Designing a minibinder against a Streptomyces recombinase family protein

Our target is a recombinase family protein from Streptomyces, or possibly one domain of it. Here is its sequence: MASTQQDSQPAVPVRAVLYVCCERSLLRPALGAERAEEEGRAFAAERDITILETVTDPYGQPDPARRSGWQRVRELAHLGDIGMVIVRWPPSIAPEMPHDLRRRETSKLKEHGVDVRYSWAPPVAAGRPR

The site is made mostly of loops. It includes a nonpolar patch around Trp89, Pro91, Tyr118, Trp120 and Pro122, a loop running from Glu23 to Arg28, and several other charged residues: Arg35, Arg88, Glu96 and Arg102.

We begin with a minibinder of 75 residues in four helices: SPEELYRRLFEFLLRLFYRWMKDWIEERYGVKNINEEEFYNLLRRLGMSDEELMETMDEFLGERGMREFRRDLAQ

Predicted complex (target, then binder):
């Protein structure tokens, strides 16, 4: 009999990939990707999430299945290496229209036990606690 | 005037940003059926200055948002 031990070790951090794919801004062309990475790392640090890999795609391809970086995200999910994908906000996965591309991708990830989380939040610049 | 053009751009981008982000912001912050003004006021309460909001909307909408604004101005 092969003995499978389920070790109930608490506190194994969720393992995530940080995915970056940003629209090119006319007003601030250089900053979106830096902010996406900064926000994603802060999101993970606040929640004790381990980022195994940062994956970046250039902006331009609306279908994530055709982006090499997103293909890597899918591969990590299929292999069981991650439980989470962190992205800045929903358009990083797919444009607003058609919405079915985004839902297709998030549903596929969920089938592998991988949650998509969005790291953007209004800044806590005033330092106001609740 | 440049100030008027900036205000019109801000309002235009806010309308688009609101349309795209309303449902997600409602879900995230536990509010329902907010209108554009309530959406803006919520973001302000969460610490976003007008300048930060403008930067965010530009990063979100990018070149597409500017093209749509220019199209709107030409009418």
């Amino acid at each position: 009999m092969a003995s499978t031990q389920q070790d109930s070790q608490p506190a194994v951090p969720v393992r995530a990939v940080l995915y970056v794919c940003c629209e090119r801004s006319l007003l601030r062309p250089a900053l979106g990707a830096e902010r996406a990475e900064e926000e994603g790392r802060a999101f993970a640090a606040e929640r004790d999430i381990t980022i195994l890999e940062t994956v970046t795609d250039p902006y331009g391809q609306p279908d994530p299945a055709r982006r090499s970086g997103w293909q890597r995200v899918r591969e990590l999910a299929h292999l069981g290496d991650i439980g989470m994908v962190i992205v800045r906000w929903p358009p990083s996965i797919a444009p607003e229209m058609p919405h079915d591309l985004r839902r297709r991708e998030t549903s596929k990830l969920k089938e592998h036990g991988v949650d998509v989380r969005y790291s953007w939040a209004p800044p806590v610049a005033a330092g106001r606690p609740r | 005037s440049p100030e008027e053009l900036y205000r019109r751009l801000f309002e235009f981008l806010l309308r688009l940003f609101y349309r795209w982000m309303k449902d997600w912001i409602e879900e995230r912050y536990g509010v329902k059926n907010i209108n554009e003004e309530e959406f803006y006021n919520l973001l302000r309460r969460l610490g976003m200055s007008d300048e930060e909001l403008m930067e965010t909307m530009d990063e979100f909408l990018g070149e597409r948002g500017m093209r749509e604004f220019r199209r709107d101005l030409a009418q």

Every structure and every effect on binding described here is computed, and none is measured.

Trial 1 makes two mutations in the binder, Y29F and E55D. Tyr29, in helix 1, only grazes the target's Ala121 and Pro122, while Glu55, in helix 3, forms salt bridges with the target's Arg28 and Arg35. Together the mutations are predicted to be neutral. The phenylalanine rests against target Pro122 and Ala125, but the shorter aspartate loses both bridges. A gain may be offsetting a loss, and we keep the starting design.

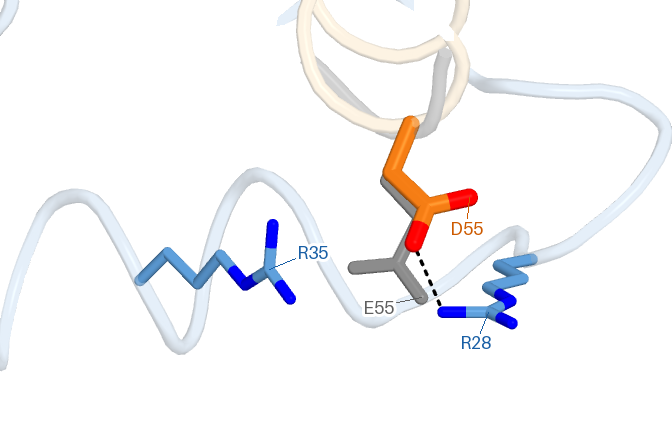
E55D beside target Arg28 and Arg35, with the old side chain in gray, the new one in orange and target residues in blue. Throughout, dashed lines are the polar contacts of just the one model drawn; the text counts only contacts that most of the models share.

Trial 2 is D58I. Asp58, in helix 3, lies against the target's Ser25 and Leu27, hydrogen bonding to the serine and to the leucine's backbone. The variant is expected to be a weaker binder. It cannot be placed reliably on the target, but a likely reason is that an isoleucine side chain cannot accept those hydrogen bonds.

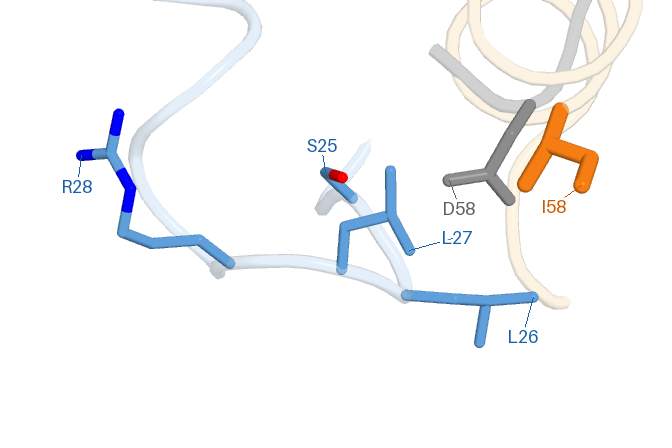
D58I with the target loop from Ser25 to Arg28.

In trial 3 we have R28V. The binder's own Arg28, in helix 1, hydrogen bonds to the backbone of target Trp120 and touches Ala121. The mutation is predicted to be deleterious. No dependable bound structure emerges, though valine is plausibly too short to reach that stretch, and its branching suits a helix less well.

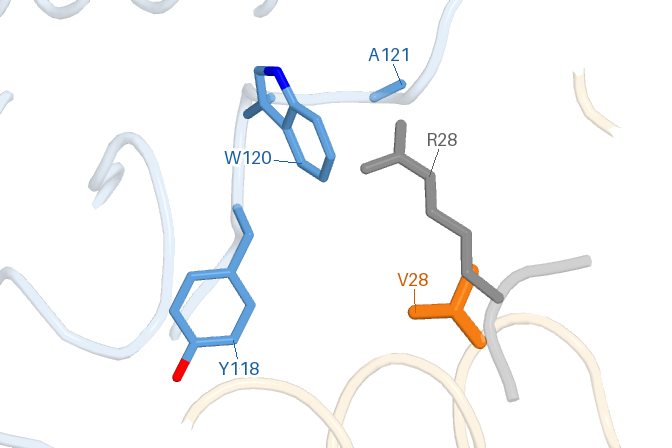
R28V near target Tyr118, Trp120 and Ala121.

Trial 4, E27K, reverses the charge of the neighboring Glu27, which has no consistent contact with the target. Affinity is expected to stay about the same. The lysine finds no steady partner either, which probably explains why its charge matters little.

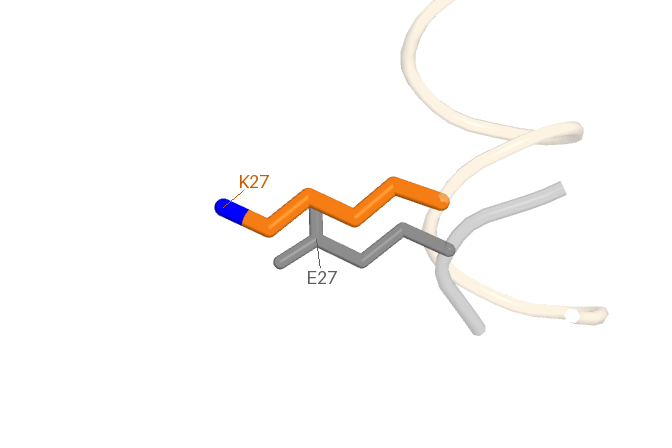
E27K, with no target residue close enough to draw.

Trial 5 is E52L, in helix 3, where the glutamate just brushes target Pro123. This is predicted to be neutral. Leucine settles against that proline, while the binder's Arg28 loses its contacts with target Trp120 and Ala121. Contacts seem to be traded with no net benefit.

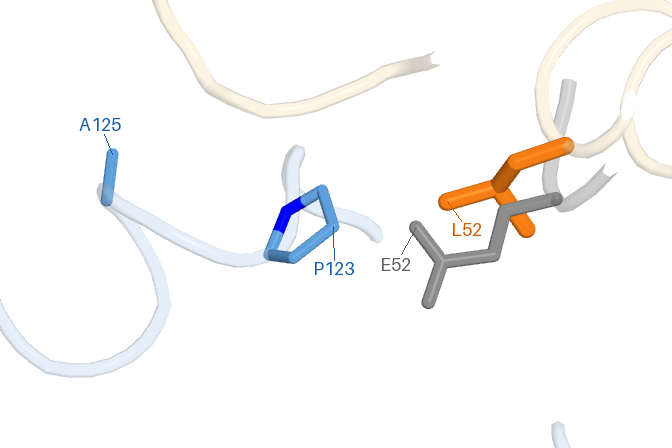
E52L beside target Pro123 and Ala125.

With trial 6, D58V, we return to the aspartate that hydrogen bonds to target Ser25 and Leu27. The mutation is expected to reduce affinity. The binding mode is uncertain, but valine, like isoleucine, offers this loop no polar group, so trimming the bulk apparently does not help.

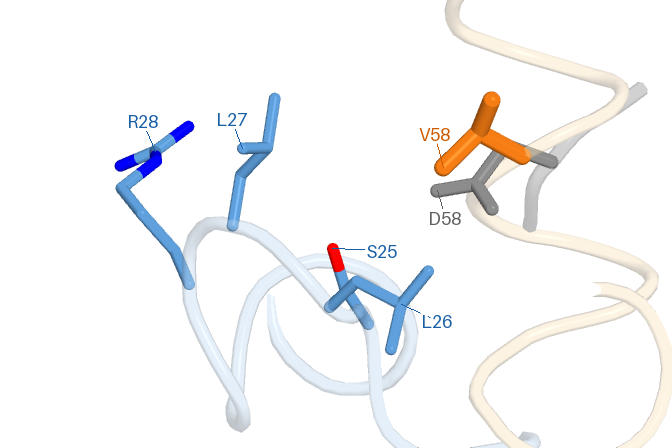
D58V with target Ser25, Leu26, Leu27 and Arg28.

Trial 7 combines R28W and E59D. Binder Arg28 reaches the backbone of target Trp120. Glu59, in helix 3, lies against target Arg35 and Trp89 and forms salt bridges with Arg35 and Arg88. The pair is predicted to be deleterious, and leaves no trustworthy complex to inspect. Tryptophan may fit poorly, or aspartate may fall short of the arginines; we cannot separate the two.

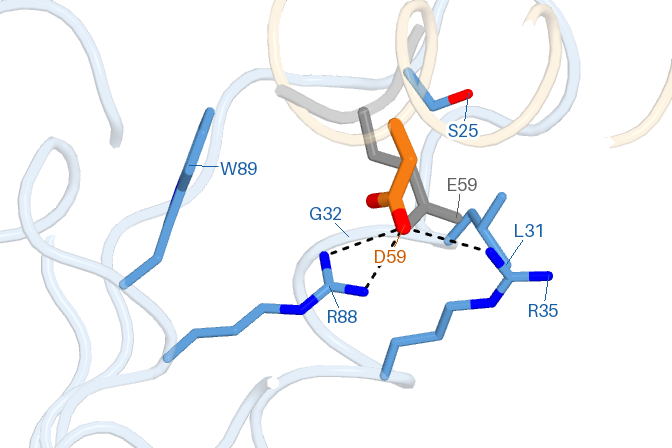
E59D among target residues including Arg35, Arg88 and Trp89.

Trial 8 pairs W24Y with E59M, again replacing the glutamate that bridges those arginines. Trp24, in helix 1, sits against target Trp89, Pro90, Tyr118 and Trp120. This variant is expected to bind about as well as the best design so far. Tyrosine keeps all those partners except Trp89 and hydrogen bonds to the Trp120 backbone, as binder Arg28 loses its own bond there. Methionine lies along target Leu31, Gly32, Arg35 and Arg88, so nonpolar contact may be standing in for the salt bridges.

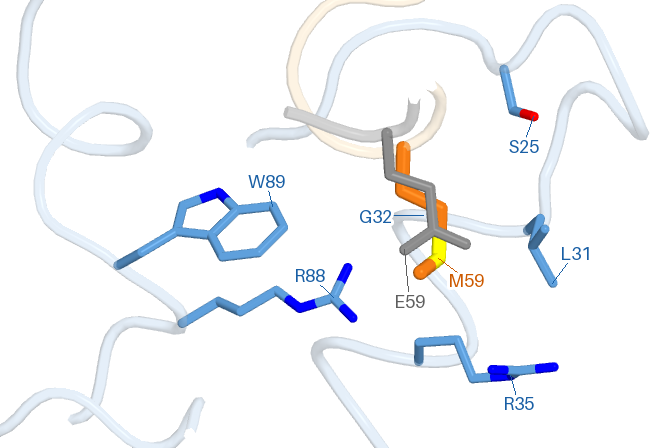
E59M with target residues including Leu31, Gly32, Arg35 and Arg88.

Trial 9 is L61R. Leu61, in helix 3, makes only glancing contact with target Glu23. The mutation is predicted to be strongly deleterious, with no well-defined bound arrangement. The interface contacts do not explain this. Perhaps the leucine supports the binder's own fold in a way that a charged residue cannot.

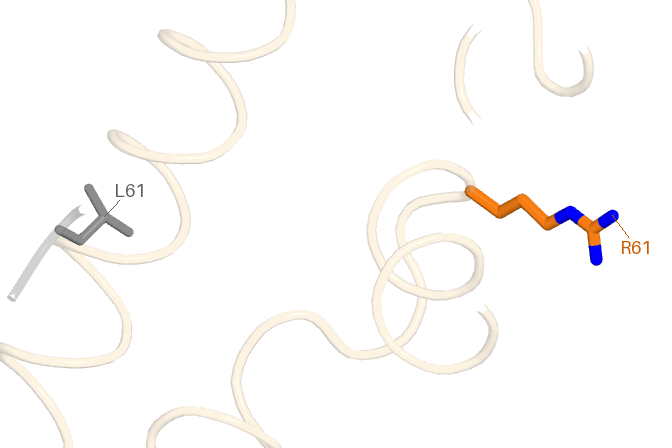
L61R laid onto the earlier design's pose, with no target residue near enough to draw.

In trial 10, L46D replaces a helix 2 leucine that rests on target Pro122. The variant is expected to be a weaker binder. Aspartate still touches the proline, but holding a charge against a nonpolar ring probably carries a cost in lost hydration. A new salt bridge from binder Arg64 to target Glu23 does not appear to compensate.

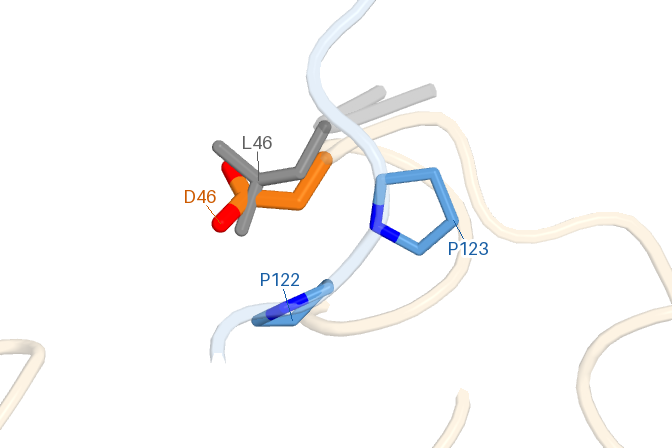
L46D beside target Pro122 and Pro123.

Trial 11 brings R44H and G47Y. Arg44, in helix 2, has no stable target partner, and Gly47, in the following loop, skims target Pro123 and Arg128. The pair is expected to reduce affinity greatly, and the binder's position becomes uncertain. The loop may need glycine's small size or unusual backbone angles, although neither mutation is tested alone.

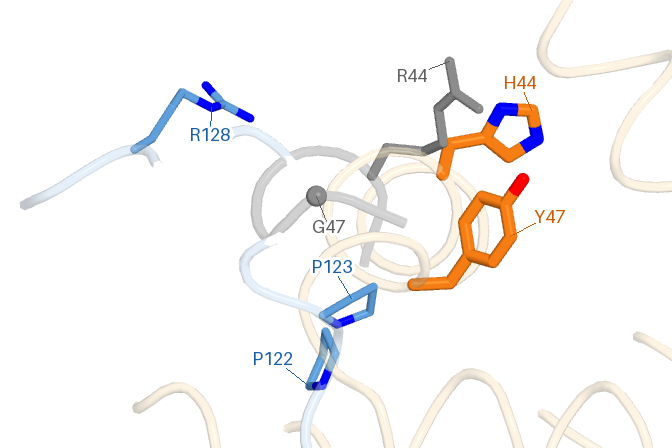
G47Y and R44H laid onto the earlier design's pose, with target Pro122, Pro123 and Arg128.

Trial 12, D58P, puts proline in place of the aspartate bonded to target Ser25 and Leu27. It is predicted to be deleterious. We have no reliable new contacts to read, but proline removes the hydrogen bonding side chain and may also distort helix 3.

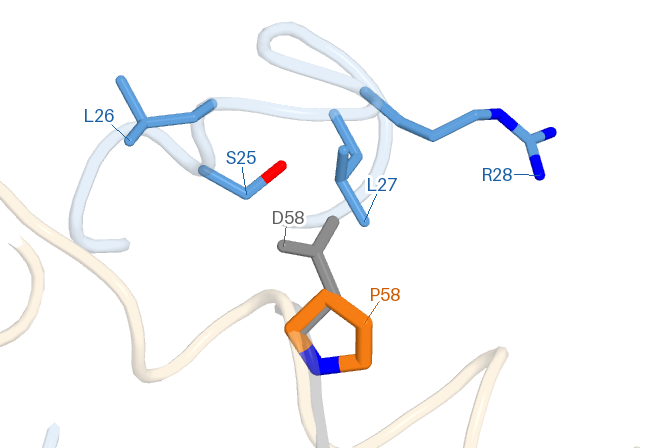
D58P next to target residues Ser25 through Arg28.

Trial 13 is E59R, at the glutamate paired with target Arg35 and Arg88. The variant is expected to be a much weaker binder, and no convincing complex is modelled. Repulsion between arginines is the natural inference. It fits with trial 8, where a variant carrying uncharged methionine here is tolerated.

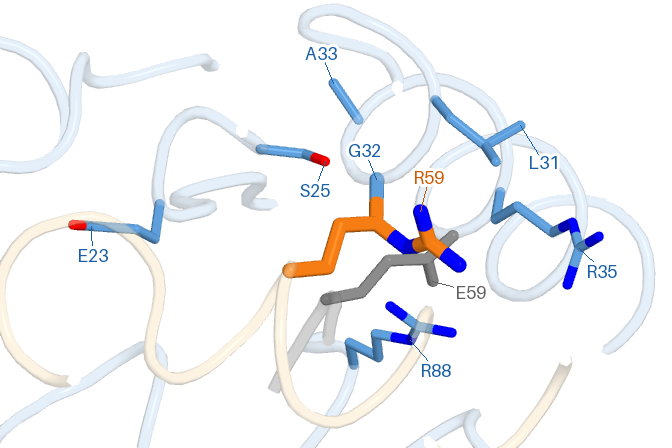
E59R among target residues including Glu23, Arg35 and Arg88.

In trial 14, R19H changes a helix 1 arginine at the fringe of target Glu96. The mutation is predicted to be neutral. Histidine makes similarly faint contact, suggesting that this position contributes little here. The starting sequence is still the best design so far.

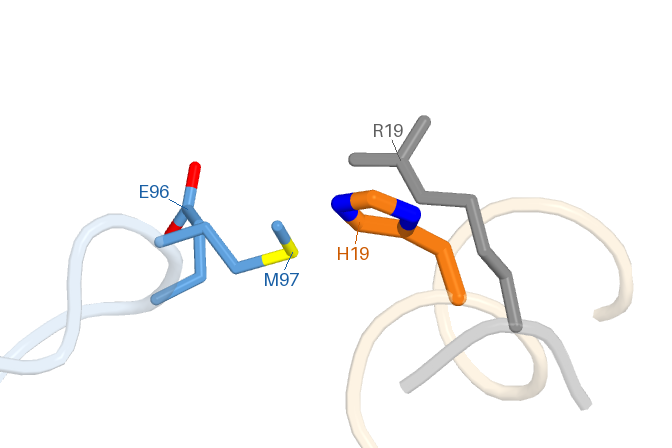
R19H near target Glu96 and Met97.

Trial 15 is F60V. Phe60, in helix 3, presses against target Trp89 and Pro91. The mutation is predicted to be beneficial. Valine keeps both partners, the backbone of binder Trp20 gains a hydrogen bond to target Arg102, and binder Glu63 now leans on target Arg24. A less bulky side chain may let the surrounding helices seat more closely. We carry F60V forward.

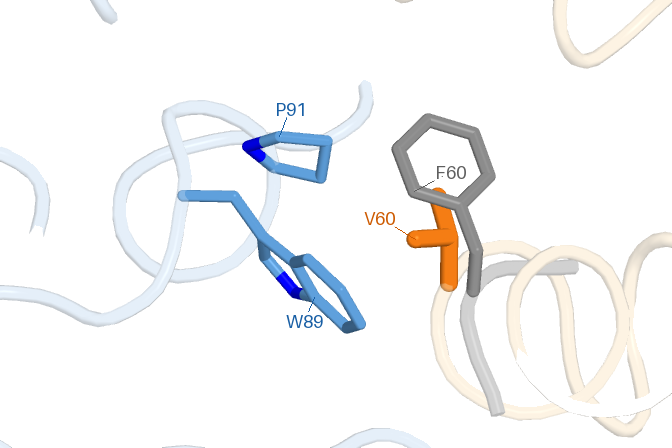
F60V with target Trp89 and Pro91.

Trial 16 adds M48Y to that design. Met48, in the loop between helices 2 and 3, contacts target Trp120 and Pro122. The mutation is expected to reduce affinity. Tyrosine keeps those contacts and adds Pro123, but binder Thr56 comes away from target Trp120, and binder Arg28 from target Ala121. The rigid ring may displace its neighbors, and methionine stays.

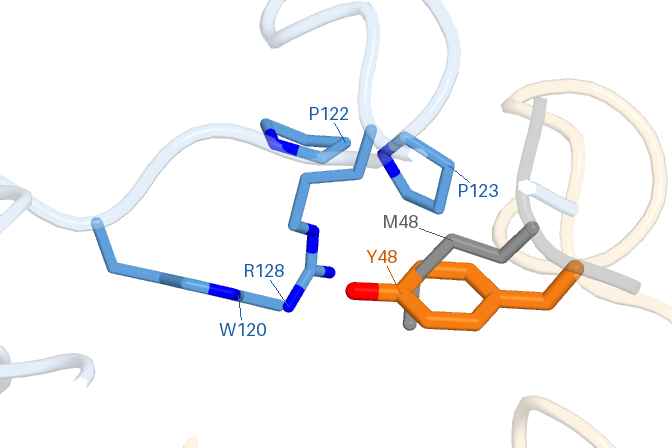
M48Y beside target Trp120, Pro122, Pro123 and Arg128.

Trial 17 is W20E. Trp20, in helix 1, covers target Pro91 and Pro95, and its backbone hydrogen bonds to Arg102. The variant is expected to be a stronger binder. Glutamate keeps that bond, adds a salt bridge to Arg102 and hydrogen bonds to the backbone of target Glu96. These polar gains seem to outweigh both the lost ring contacts and the approach of binder Asp23 to the like-charged Glu96. W20E joins F60V in the best design so far.

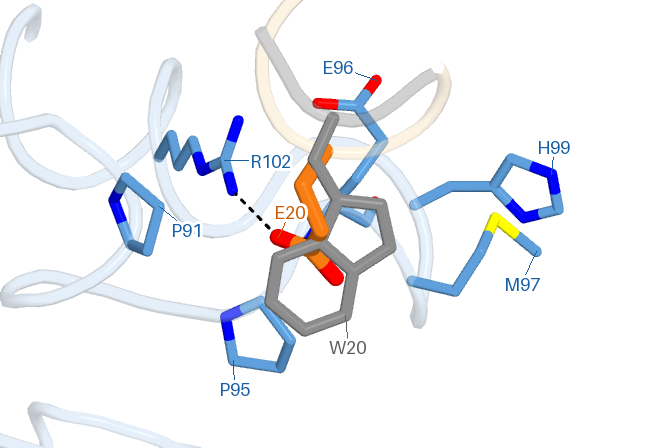
W20E with target residues including Pro91, Pro95, Glu96 and Arg102.

Trial 18 combines W24E and V60M. Trp24 spans target Trp89, Pro90, Tyr118 and Trp120, while Val60 meets Trp89 and Pro91. Together the mutations are expected to enhance affinity. Glu24 retains only Tyr118, Met60 keeps both of valine's partners, and binder Phe17 now reaches target Trp120. Binder Glu20 gains contact with Pro91, but loses its hydrogen bonds and sits near the like charge of Glu96. Helix 1 may be resettling while flexible methionine fills the available space, but the contacts give no clear explanation and neither mutation can take the credit alone. Both are carried forward.

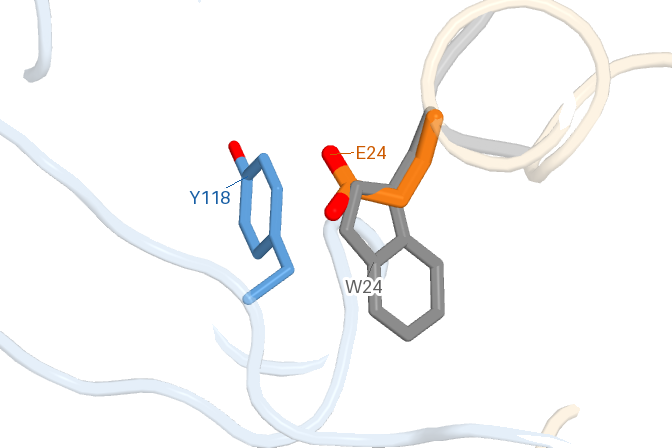
W24E beside target Tyr118, with the old binder laid onto the new pose.

Trial 19 makes L46F and D58H. Leu46 rests on target Pro122, and Asp58 now hydrogen bonds to target Ser25 and the backbones of Leu26 and Leu27. The pair is predicted to be deleterious. Phenylalanine stays on Pro122, but histidine makes no lasting contact and the binder shifts. Its Glu63 and Met66 let go of target Arg24 and Leu26, although its Glu24 gains a salt bridge to target Arg117. Earlier trials make the loss of Asp58 the likelier cause, without clearing L46F. We keep neither.

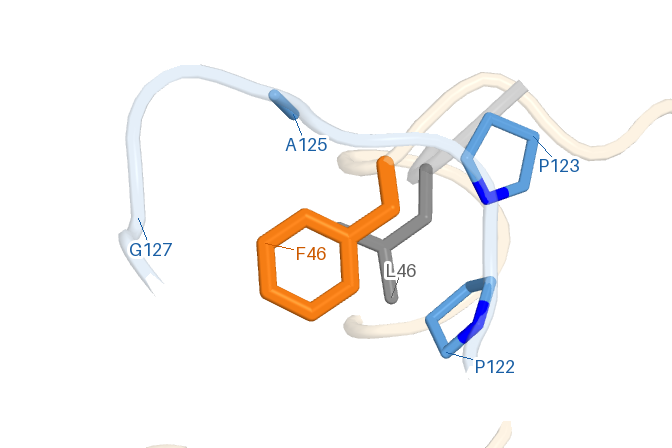
L46F near target Pro122, Pro123, Ala125 and Gly127.

The best design overall is therefore the one from trial 18, which differs from the start by W20E, W24E and F60M. Its interface is modelled with confidence, and it is expected to be a much stronger binder than the starting design. Here is its sequence: SPEELYRRLFEFLLRLFYREMKDEIEERYGVKNINEEEFYNLLRRLGMSDEELMETMDEMLGERGMREFRRDLAQ

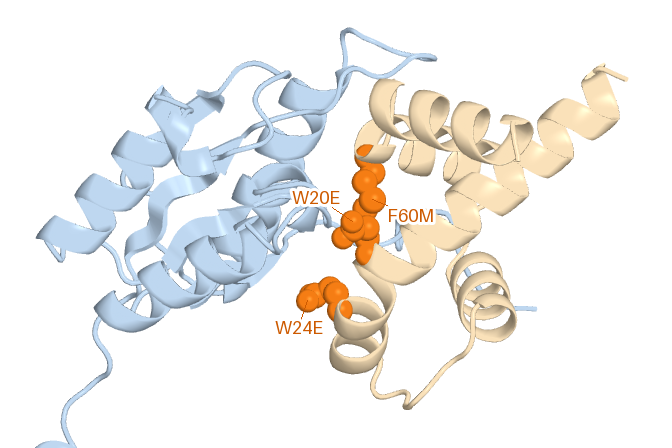
The whole final complex, with the target in pale blue, the binder in pale orange and the side chains that differ from the start as orange spheres.

So what does this target want from a binder? The predictions favor an aspartate at binder position 58, hydrogen bonding to the target loop from Ser25 to Leu27, with binder Glu63 and Met66 alongside. At position 59 they accept glutamate facing target Arg35 and Arg88, or methionine when accompanied by W24Y. At position 20 they prefer a glutamate, which can pair with target Arg102, to tryptophan.

Across the nonpolar patch, they favor side chains of moderate size: leucine at 46 and methionine at 48 against target Pro122, and at 60 either valine or, together with Glu24, methionine against target Trp89 and Pro91. They also favor keeping binder Arg28, though its hydrogen bond to Trp120 can be lost in neutral variants and so is unlikely to be the whole reason.

The predictions argue against replacing Asp58, placing a positive charge at 59 or a negative one at 46, and putting a bulky ring at 48. They also advise care with Leu61 and with the Arg44 and Gly47 pair, where mutations carry a large predicted cost even though these residues hardly meet the target.